Designing a minibinder against a Mesorhizobium carrier domain

The chemical problem at this site was to cover an exposed patch of aliphatic and aromatic side chains while accommodating the acidic and polar groups around it. The patch belonged to a carrier domain-containing protein from Mesorhizobium sp., and the binder was a 65-residue helical miniprotein. All structures and changes in binding described here were computed, not measured.

Target sequence: MGGMKLIREVYTGVDWPLLDSFGEHRPSRLMQDQVTEAIYAAIEEVNLQLPHEQRLEKSLQTRFFGPDGSGLDSLGLVNLIVLVEQKVEEHAGKSISLVNDEVMSLSDSPFESVAKLSNFITSQLQS

Starting binder: MSEFERELLEIAEELGAEEAEEYMELFREYDPEHFAIGEWRGQPEFIPFLKFLKRLVREVRRRRR

Predicted starting complex, target first:
Amino acid sequence: MGGMKLIREVYTGVDWPLLDSFGEHRPSRLMQDQVTEAIYAAIEEVNLQLPHEQRLEKSLQTRFFGPDGSGLDSLGLVNLIVLVEQKVEEHAGKSISLVNDEVMSLSDSPFESVAKLSNFITSQLQS
Amino acid sequence: MSEFERELLEIAEELGAEEAEEYMELFREYDPEHFAIGEWRGQPEFIPFLKFLKRLVREVRRRRR
């Protein structure tokens, strides 16, 4: 049984549905999970370049910037955007751009939090 | 000026983009909230500059590898 599908429940220290081995079975929910994981991978990489006290938490509730200047500064946000675009392409196999006229004129910014960014990117990939 | 910003400007200079310093100065004065809501709409080169800045960031990251 070592590492096969029949052990998938044993491997569910992670929430179903799954694991790495099922990427395409139910695309709408799985696509969002892939996008969220790509954002987490980008955060992990950005964090390597930040002082420990400025590092971002890998959570849907994580804000990329705060009203008091907490979180990323403007250049840090651009760095994150580059990483997210890269990781999304690696995880989902599709290219996206988060810098264009439409994104920059949105009144509800997708760059406020992980959850908002994940929802926005997922909607872009599914349109 | 941060070390990251210094690396970006070095690459911009190598590419012949002297205007990058002026836009980096303006960009440094804006916090991320203004970035996200397009407070830079009065800057005619805002989107092209951000695309250029993304290119610089990618180059910094490649050189660190």
């Amino acid at each position: 049984m070592g590492g096969m599908k029949l052990i998938r429940e044993v491997y569910t220290g992670v929430d179903w549905p799954l694991l790495d081995s099922f990427g395409e079975h139910r695309p709408s929910r799985l696509m969002q999970d892939q996008v969220t994981e790509a954002i987490y991978a980008a955060i992990e990489e950005v964090n390597l370049q930040l002082p420990h006290e400025q590092r971002l938490e890998k959570s849907l509730q994580t804000r990329f910037f705060g009203p008091d200047g907490s979180g990323l500064d403007s250049l840090g946000l651009v760095n994150l955007i580059v990483l997210v675009e890269q990781k999304v392409e690696e995880h989902a196999g599709k290219s996206i751009s988060l810098v264009n006229d439409e994104v920059m004129s949105l009144s509800d910014s997708p760059f406020e939090s992980v959850a908002k960014l994940s929802n926005f990117i997922t909607s872009q990939l599914q349109s | 000026m941060s070390e990251f910003e210094r690396e970006l400007l070095e690459i911009a200079e190598e590419l012949g983009a002297e205007e990058a310093e002026e836009y980096m100065e303006l960009f440094r004065e804006y916090d991320p909230e203004h970035f996200a809501i397009g407070e830079w709409r009065g800057q005619p080169e805002f989107i092209p500059f951000l695309k250029f800045l993304k290119r610089l960031v990618r180059e910094v990251r490649r050189r660190r590898r």

In the starting model, the binder's three helices lay against the target helix carrying L75, V78, V82 and E85. The loop between binder helices 2 and 3 reached toward target F65, M104 and F111. Each mutant was compared with the parent sequence, meaning the best design up to that point.

1. Y30R and E33R put two arginines into binder helix 2, where Y30 had made a backbone hydrogen bond to target S74 and E33 had rested on target F65. Applied to this binder, the pair was predicted to be about neutral for binding, and the parent sequence was kept. R30 found no stable partner, while R33 still lay against F65. Glutamate and arginine both offer methylenes to an aromatic ring, which may be why the charge reversal was tolerated.

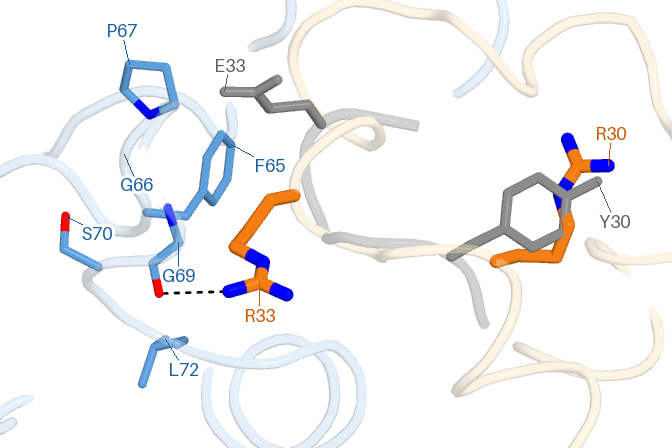
Y30R and E33R near target F65 and L72, with old side chains gray, new ones orange and target residues blue. Throughout, dashed lines are the polar contacts of just the one model drawn; some don't hold up in repeat predictions, and the text doesn't count them.

2. L53V and V57E altered helix 3, where L53 had touched target L75 and V78, and V57 had touched target N79 and V82. With both made, the binder was expected to bind far worse, and they were dropped. No reliable pose emerged. A shorter side chain at 53 and a carboxylate beside V82 could each have spoiled the hydrophobic packing.

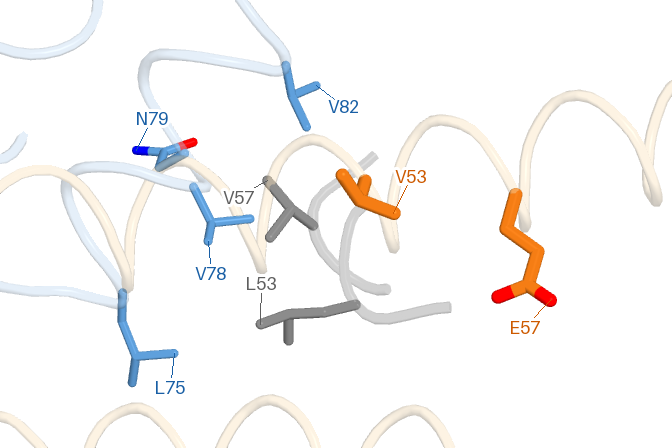
L53V and V57E overlaid on the earlier pose, with target L75, V78, N79 and V82.

3. A36S and I37G changed the binder loop, where A36 had leaned on target F65 and I37 had only grazed target M104. The double mutant was predicted to enhance affinity and became the parent sequence. S36 now lay against target S109, and G37 formed backbone-to-backbone hydrogen bonds with target M104 and L106. Binder W40 also gained packing on target D101 and a hydrogen bond to the M104 backbone. Glycine's flexibility may have let the main chains pair, although neither mutation was tested alone.

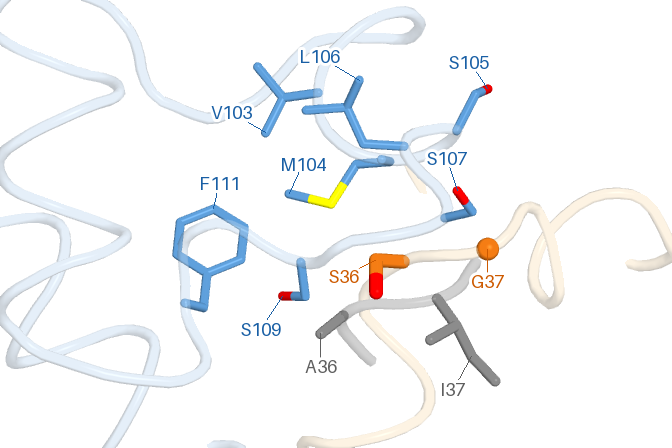
A36S and I37G beside target M104, L106 and S109.

4. I47T and K54Y replaced two helix 3 residues. I47 had touched target M104, while K54 had lain across target V82 and V99 and formed a salt bridge with target E85. Predicted affinity was reduced, and neither was retained. T47 still touched M104, and Y54 kept the valine contacts but offered E85 a neutral hydrogen bond. The pose shifted, and binder G37 lost its pairing with M104. Giving up either the charge at 54 or the nonpolar bulk at 47 could have been responsible.

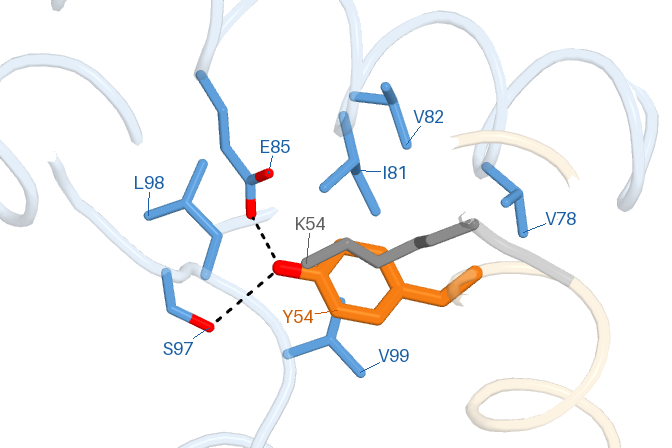
K54Y among target V82, E85 and V99.

5. L50F and K51Q fell where binder L50 had contacted target V99 and M104, and K51 had contacted V99. Together they were predicted to be detrimental to binding and were set aside. F50 kept both partners and Q51 hydrogen-bonded to the V99 backbone, but binder F35, G38 and W40 each lost a contact. The larger ring may have nudged the loop away, though the lost lysine charge could also have mattered.

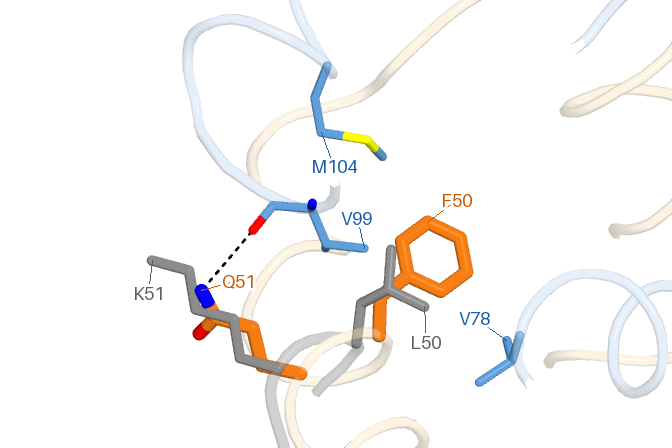
L50F and K51Q with target V78, V99 and M104.

6. F27Q and F35W changed two binder aromatics. F27 had covered target S74 and L75, and F35 had nestled among target S74, L77, V78, M104 and F111. The model indicated that this mutant would bind worse, so the parent sequence stood. Q27 made no lasting contact, and W35 made only a backbone hydrogen bond with S74. In the shifted pose, binder W40 took over L77 and F111, apparently without making up for the packing of the two phenylalanines.

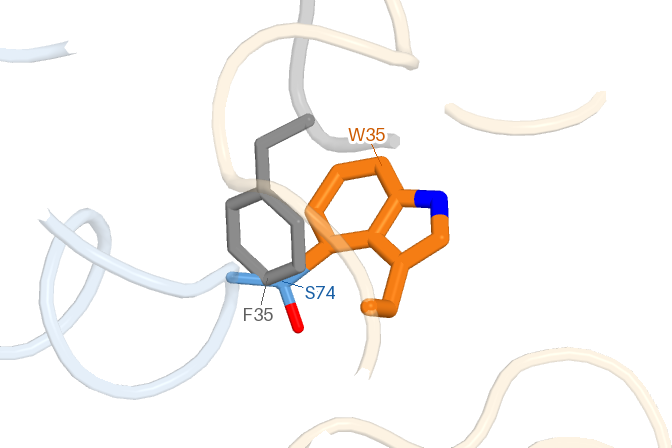
F35W beside target S74, with the old binder overlaid on the new pose.

7. L8N and R65H lay near opposite ends of the binder, where L8 had touched target L75 and R65 had formed a salt bridge with target E45. The pair was computed to be affinity-reducing and was discarded. Neither new residue held a contact, and binder F4 and E5 also left L75. Binder R28 gained a salt bridge to target D73, but this presumably did not offset the lost ion pair and helix 1 packing.

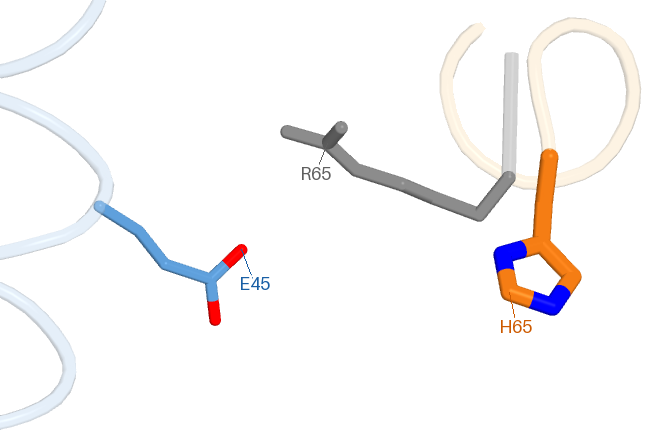
R65H near target E45.

8. E5H changed a single helix 1 residue that had rested on target L75. Affinity after this mutation was predicted to fall, and the glutamate stayed. H5 still touched L75, but the pose moved, taking binder F27 off target S74 and L75 and breaking the hydrogen bond from binder Y30. The local contacts did not explain the rearrangement.

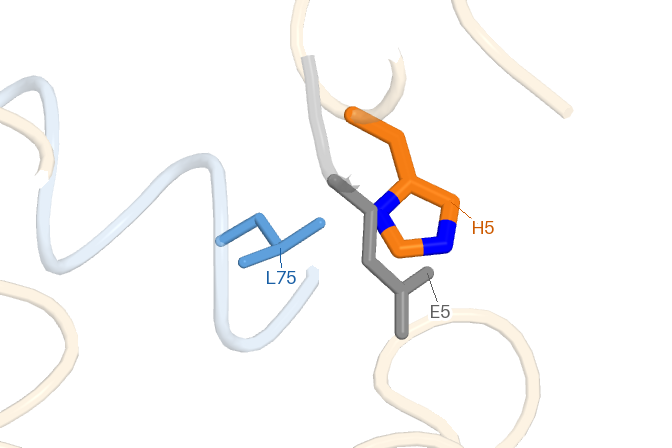
E5H next to target L75.

9. S36V and K54R replaced the binder serine that touched target S109 and the lysine that spanned target V82, V99 and E85. Applied together, they were predicted to be highly detrimental and were not kept. The complex could not be modelled with confidence, leaving no contacts from which to apportion the effect.

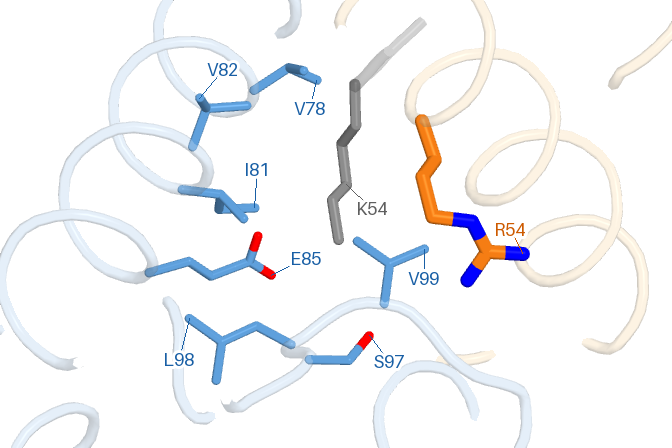
K54R overlaid on the earlier pose, near target V82, E85 and V99.

10. K54R was next made alone, at the same lysine over target V82 and V99 and paired with E85. With this mutation the binder was expected to bind far worse, and the lysine was retained. Again there was no trustworthy pose, so K54R was enough to account for the previous result. Arginine preserves the charge, but its broader guanidinium may have fitted poorly in this parent sequence.

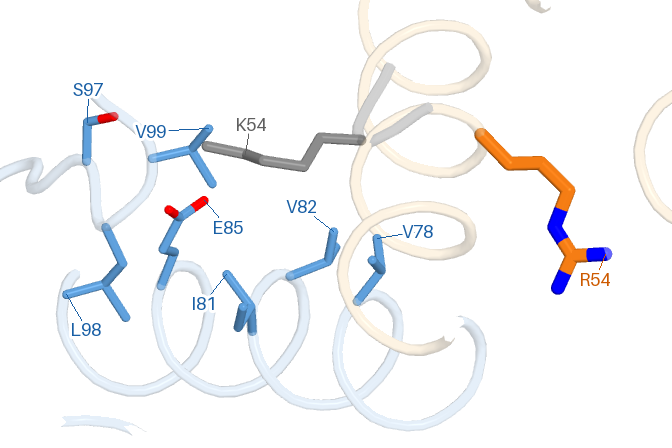
K54R alone, overlaid on the earlier pose, with target V82, E85 and V99.

11. R61Y removed a helix 3 arginine that had formed a salt bridge with target E45 and touched target L83. This was an affinity-enhancing change in the prediction, and it entered the parent sequence. Y61 packed against target N79 and L83 and hydrogen-bonded to target Q49 and N79, while binder V57 lost touch with N79. A rigid ring with a hydroxyl probably suited this mix of leucine and amides better than a flexible, solvent-exposed ion pair.

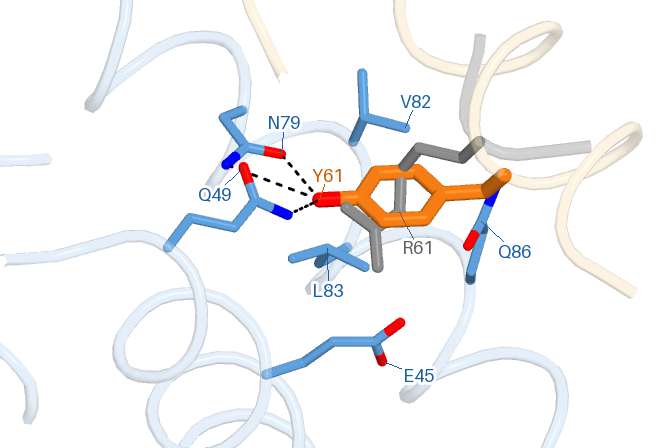
R61Y among target E45, Q49, N79 and L83.

12. Y30R and E33D returned to the binder residues that had hydrogen-bonded to target S74 and leaned on target F65. Predicted affinity declined, and both were dropped. Neither new side chain held a contact, the pose shifted, and binder F27 and F35 came off target V78. Y30R had been tolerated alongside E33R, so aspartate may have been too short to reach F65, although the parent sequence had also changed since then.

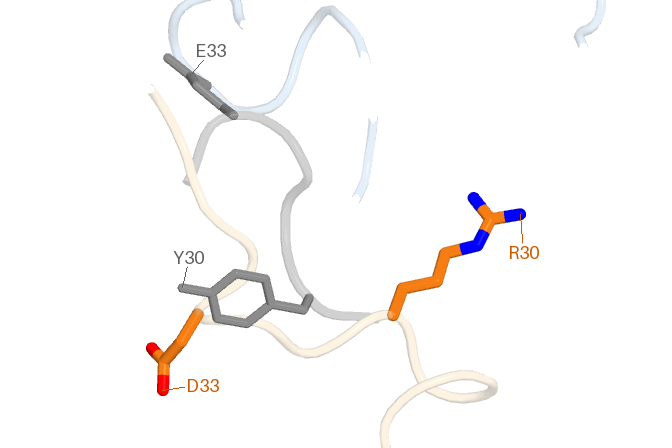
Y30R and E33D, with the old binder overlaid on the new pose and no target residue close enough to draw.

13. G42P and K54R combined a change at a loop glycine, which had no persistent target contact, with another at the lysine facing target V82, V99 and E85. The pair was predicted to be strongly beneficial and was carried forward. P42 packed on target M104, and R54 kept both valine contacts and the salt bridge. The pose shifted, with binder D31 hydrogen-bonding to target S74 and binder F35 moving onto target F65. Proline may have stiffened the loop in an arrangement that accommodated arginine. However, Y61 was also new since K54R was tried alone, so the reversal could not be assigned to G42P.

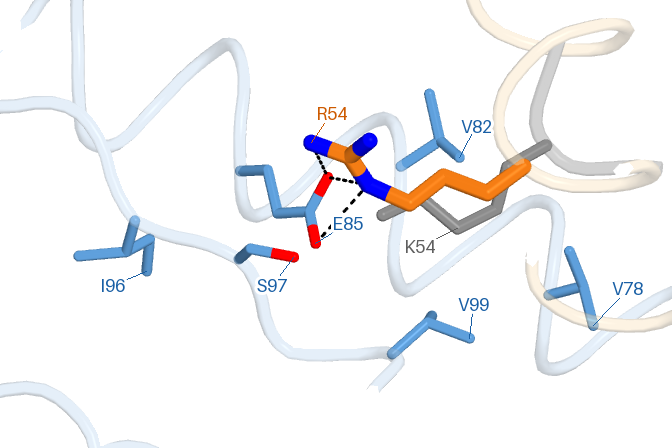
K54R with target V82, E85 and V99.

14. F35V shrank the binder side chain that now touched target F65, D73 and L77. If this was made, the binder was predicted to bind less well, so phenylalanine remained. V35 reached only F65, and binder E39 left target S109. Valine was hydrophobic but probably too small to span the surface that the ring had covered.

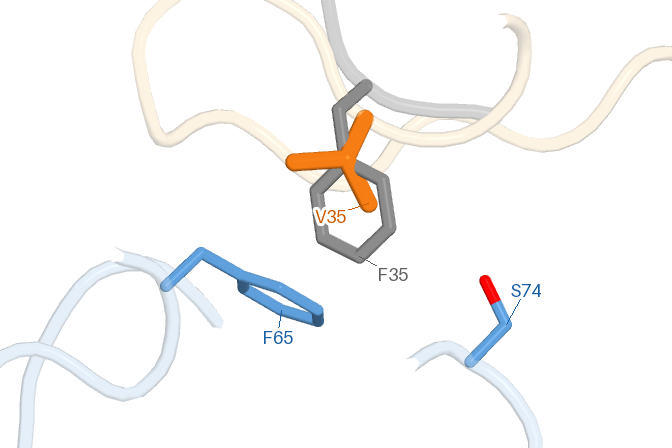
F35V near target F65 and S74, with the old binder overlaid on the new pose.

15. F4I and V57T altered binder residues that had rested on target N79 and V82, respectively. The mutant was computed to be strongly affinity-reducing and was not adopted. I4 only brushed target Q49 and N79, while T57 touched N79 and V82. Losing the aromatic face or placing a hydroxyl against valine could have been costly, but these modest contact changes hardly explained so large a drop.

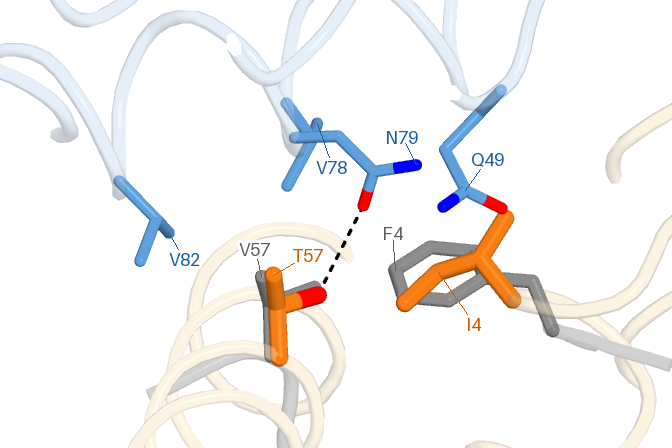
F4I and V57T with target Q49, N79 and V82.

16. H34V and F35K changed neighbouring binder residues, one skimming target S74 and the other covering target F65, D73 and L77. Predicted affinity fell sharply, and the parent sequence was unchanged. V34 still only skimmed S74, while K35 gave up the ring's packing for a hydrogen bond to the target L72 backbone. Binder W40 also lost target V78. A charge in place of the aromatic ring was the likelier cause, though it was not isolated.

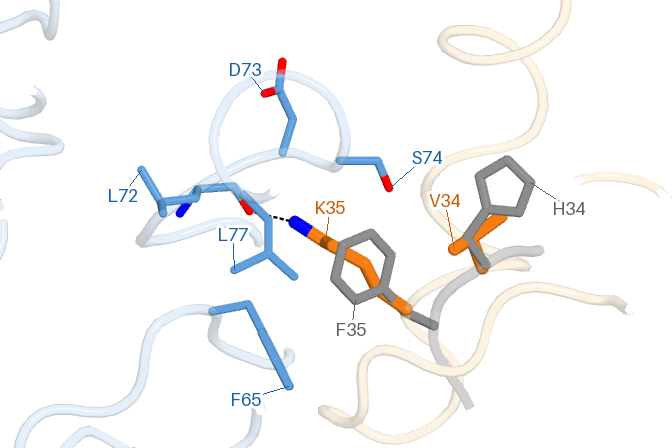
H34V and F35K near target F65, L72, S74 and L77.

17. F4I and R41P replaced the binder phenylalanine on target N79 and an arginine that had touched target S107 and hydrogen-bonded to the backbones of target L106 and S107. The combination was predicted to be very detrimental and was dropped. I4 still met N79, but P41 made only glancing contact with target M104, S105 and L106. Proline cannot donate hydrogen bonds, which offered one explanation. F4I had also appeared in mutant 15 and could have contributed to both results.

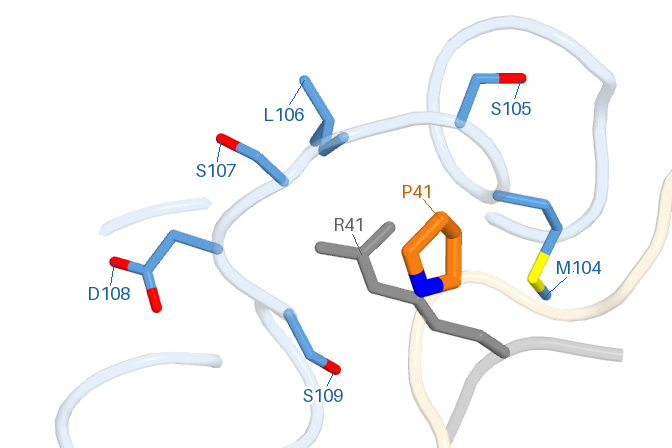
R41P beside target M104, S105, L106 and S107.

18. L8F enlarged a helix 1 residue that by now made only marginal contact with target L75. With this mutation the binder was expected to bind much worse, and leucine was kept. F8 had no stable target contact, so the interface offered little explanation. The ring may instead have disturbed packing between the binder's own helices.

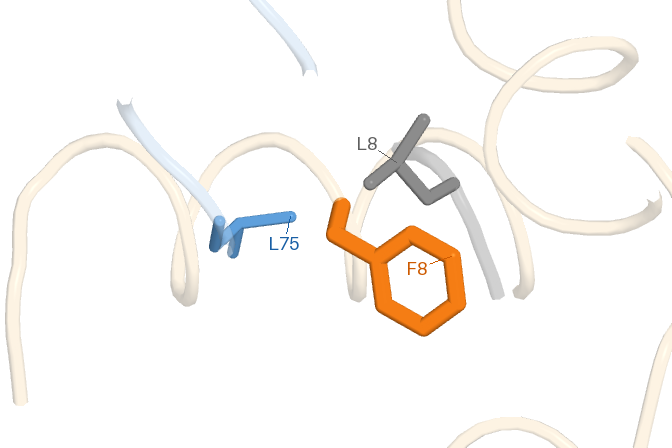
L8F near target L75.

19. F35K and R41P together replaced the binder ring on target F65, D73 and L77 and the arginine bonded to the target L106 and S107 backbones. This mutant was predicted to reduce affinity severely and was discarded. No dependable pose was obtained, plausibly because the loop had lost a hydrophobic anchor and a polar one at once.

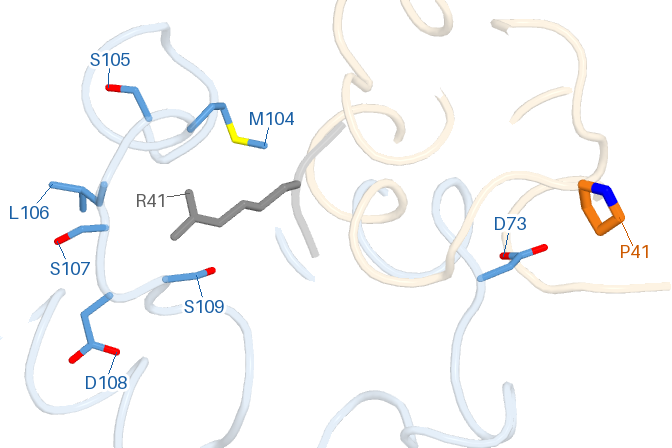
R41P overlaid on the earlier pose, with target M104, L106 and S107.

The best design overall was mutant 13, carrying A36S, I37G, G42P, K54R and R61Y. Its interface was modelled with confidence, and it was predicted to bind far better than the starting binder.

Final binder: MSEFERELLEIAEELGAEEAEEYMELFREYDPEHFSGGEWRPQPEFIPFLKFLRRLVREVYRRRR

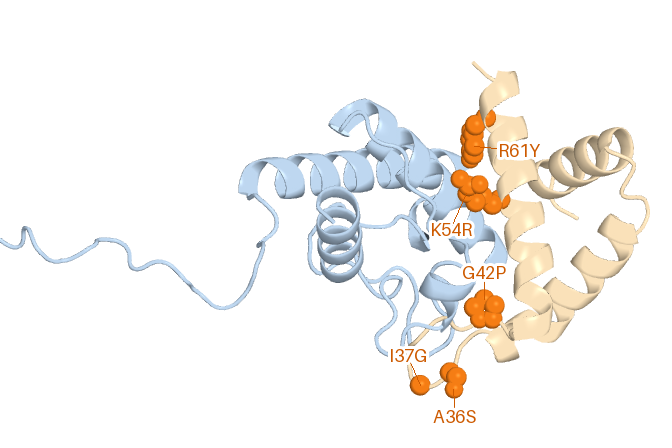
The final complex, with the target pale blue, the binder pale orange and side chains that differ from the start as orange spheres.

For this target, the predictions favored a binder loop carrying two aromatics. Binder F35 covered target F65 and L77, while W40, never itself mutated, lay among target F65, L77, V78, I81, M104 and F111. Around them, the preferred design had a small serine and glycine at 36 and 37, a proline at 42 against target M104, a hydrogen-bond donor at 41 for the target L106 and S107 backbones, and D31 bonded to target S74.

Along binder helix 3, the predictions favored nonpolar residues at 47, 53 and 57, facing target M104, L75 and V82, and tyrosine at 61 for target Q49, N79 and L83. Positive charges at binder 51 and 54 met target D101 and E85, with arginine at 54 favored only in the design that also held P42 and Y61. The predictions argued against a small or charged residue at binder 35 and against changing E5 to histidine or L8 to phenylalanine. Proline at 41, polar residues at 57 and replacement of F4 or F27 were also disfavored, though each was seen only alongside another mutation.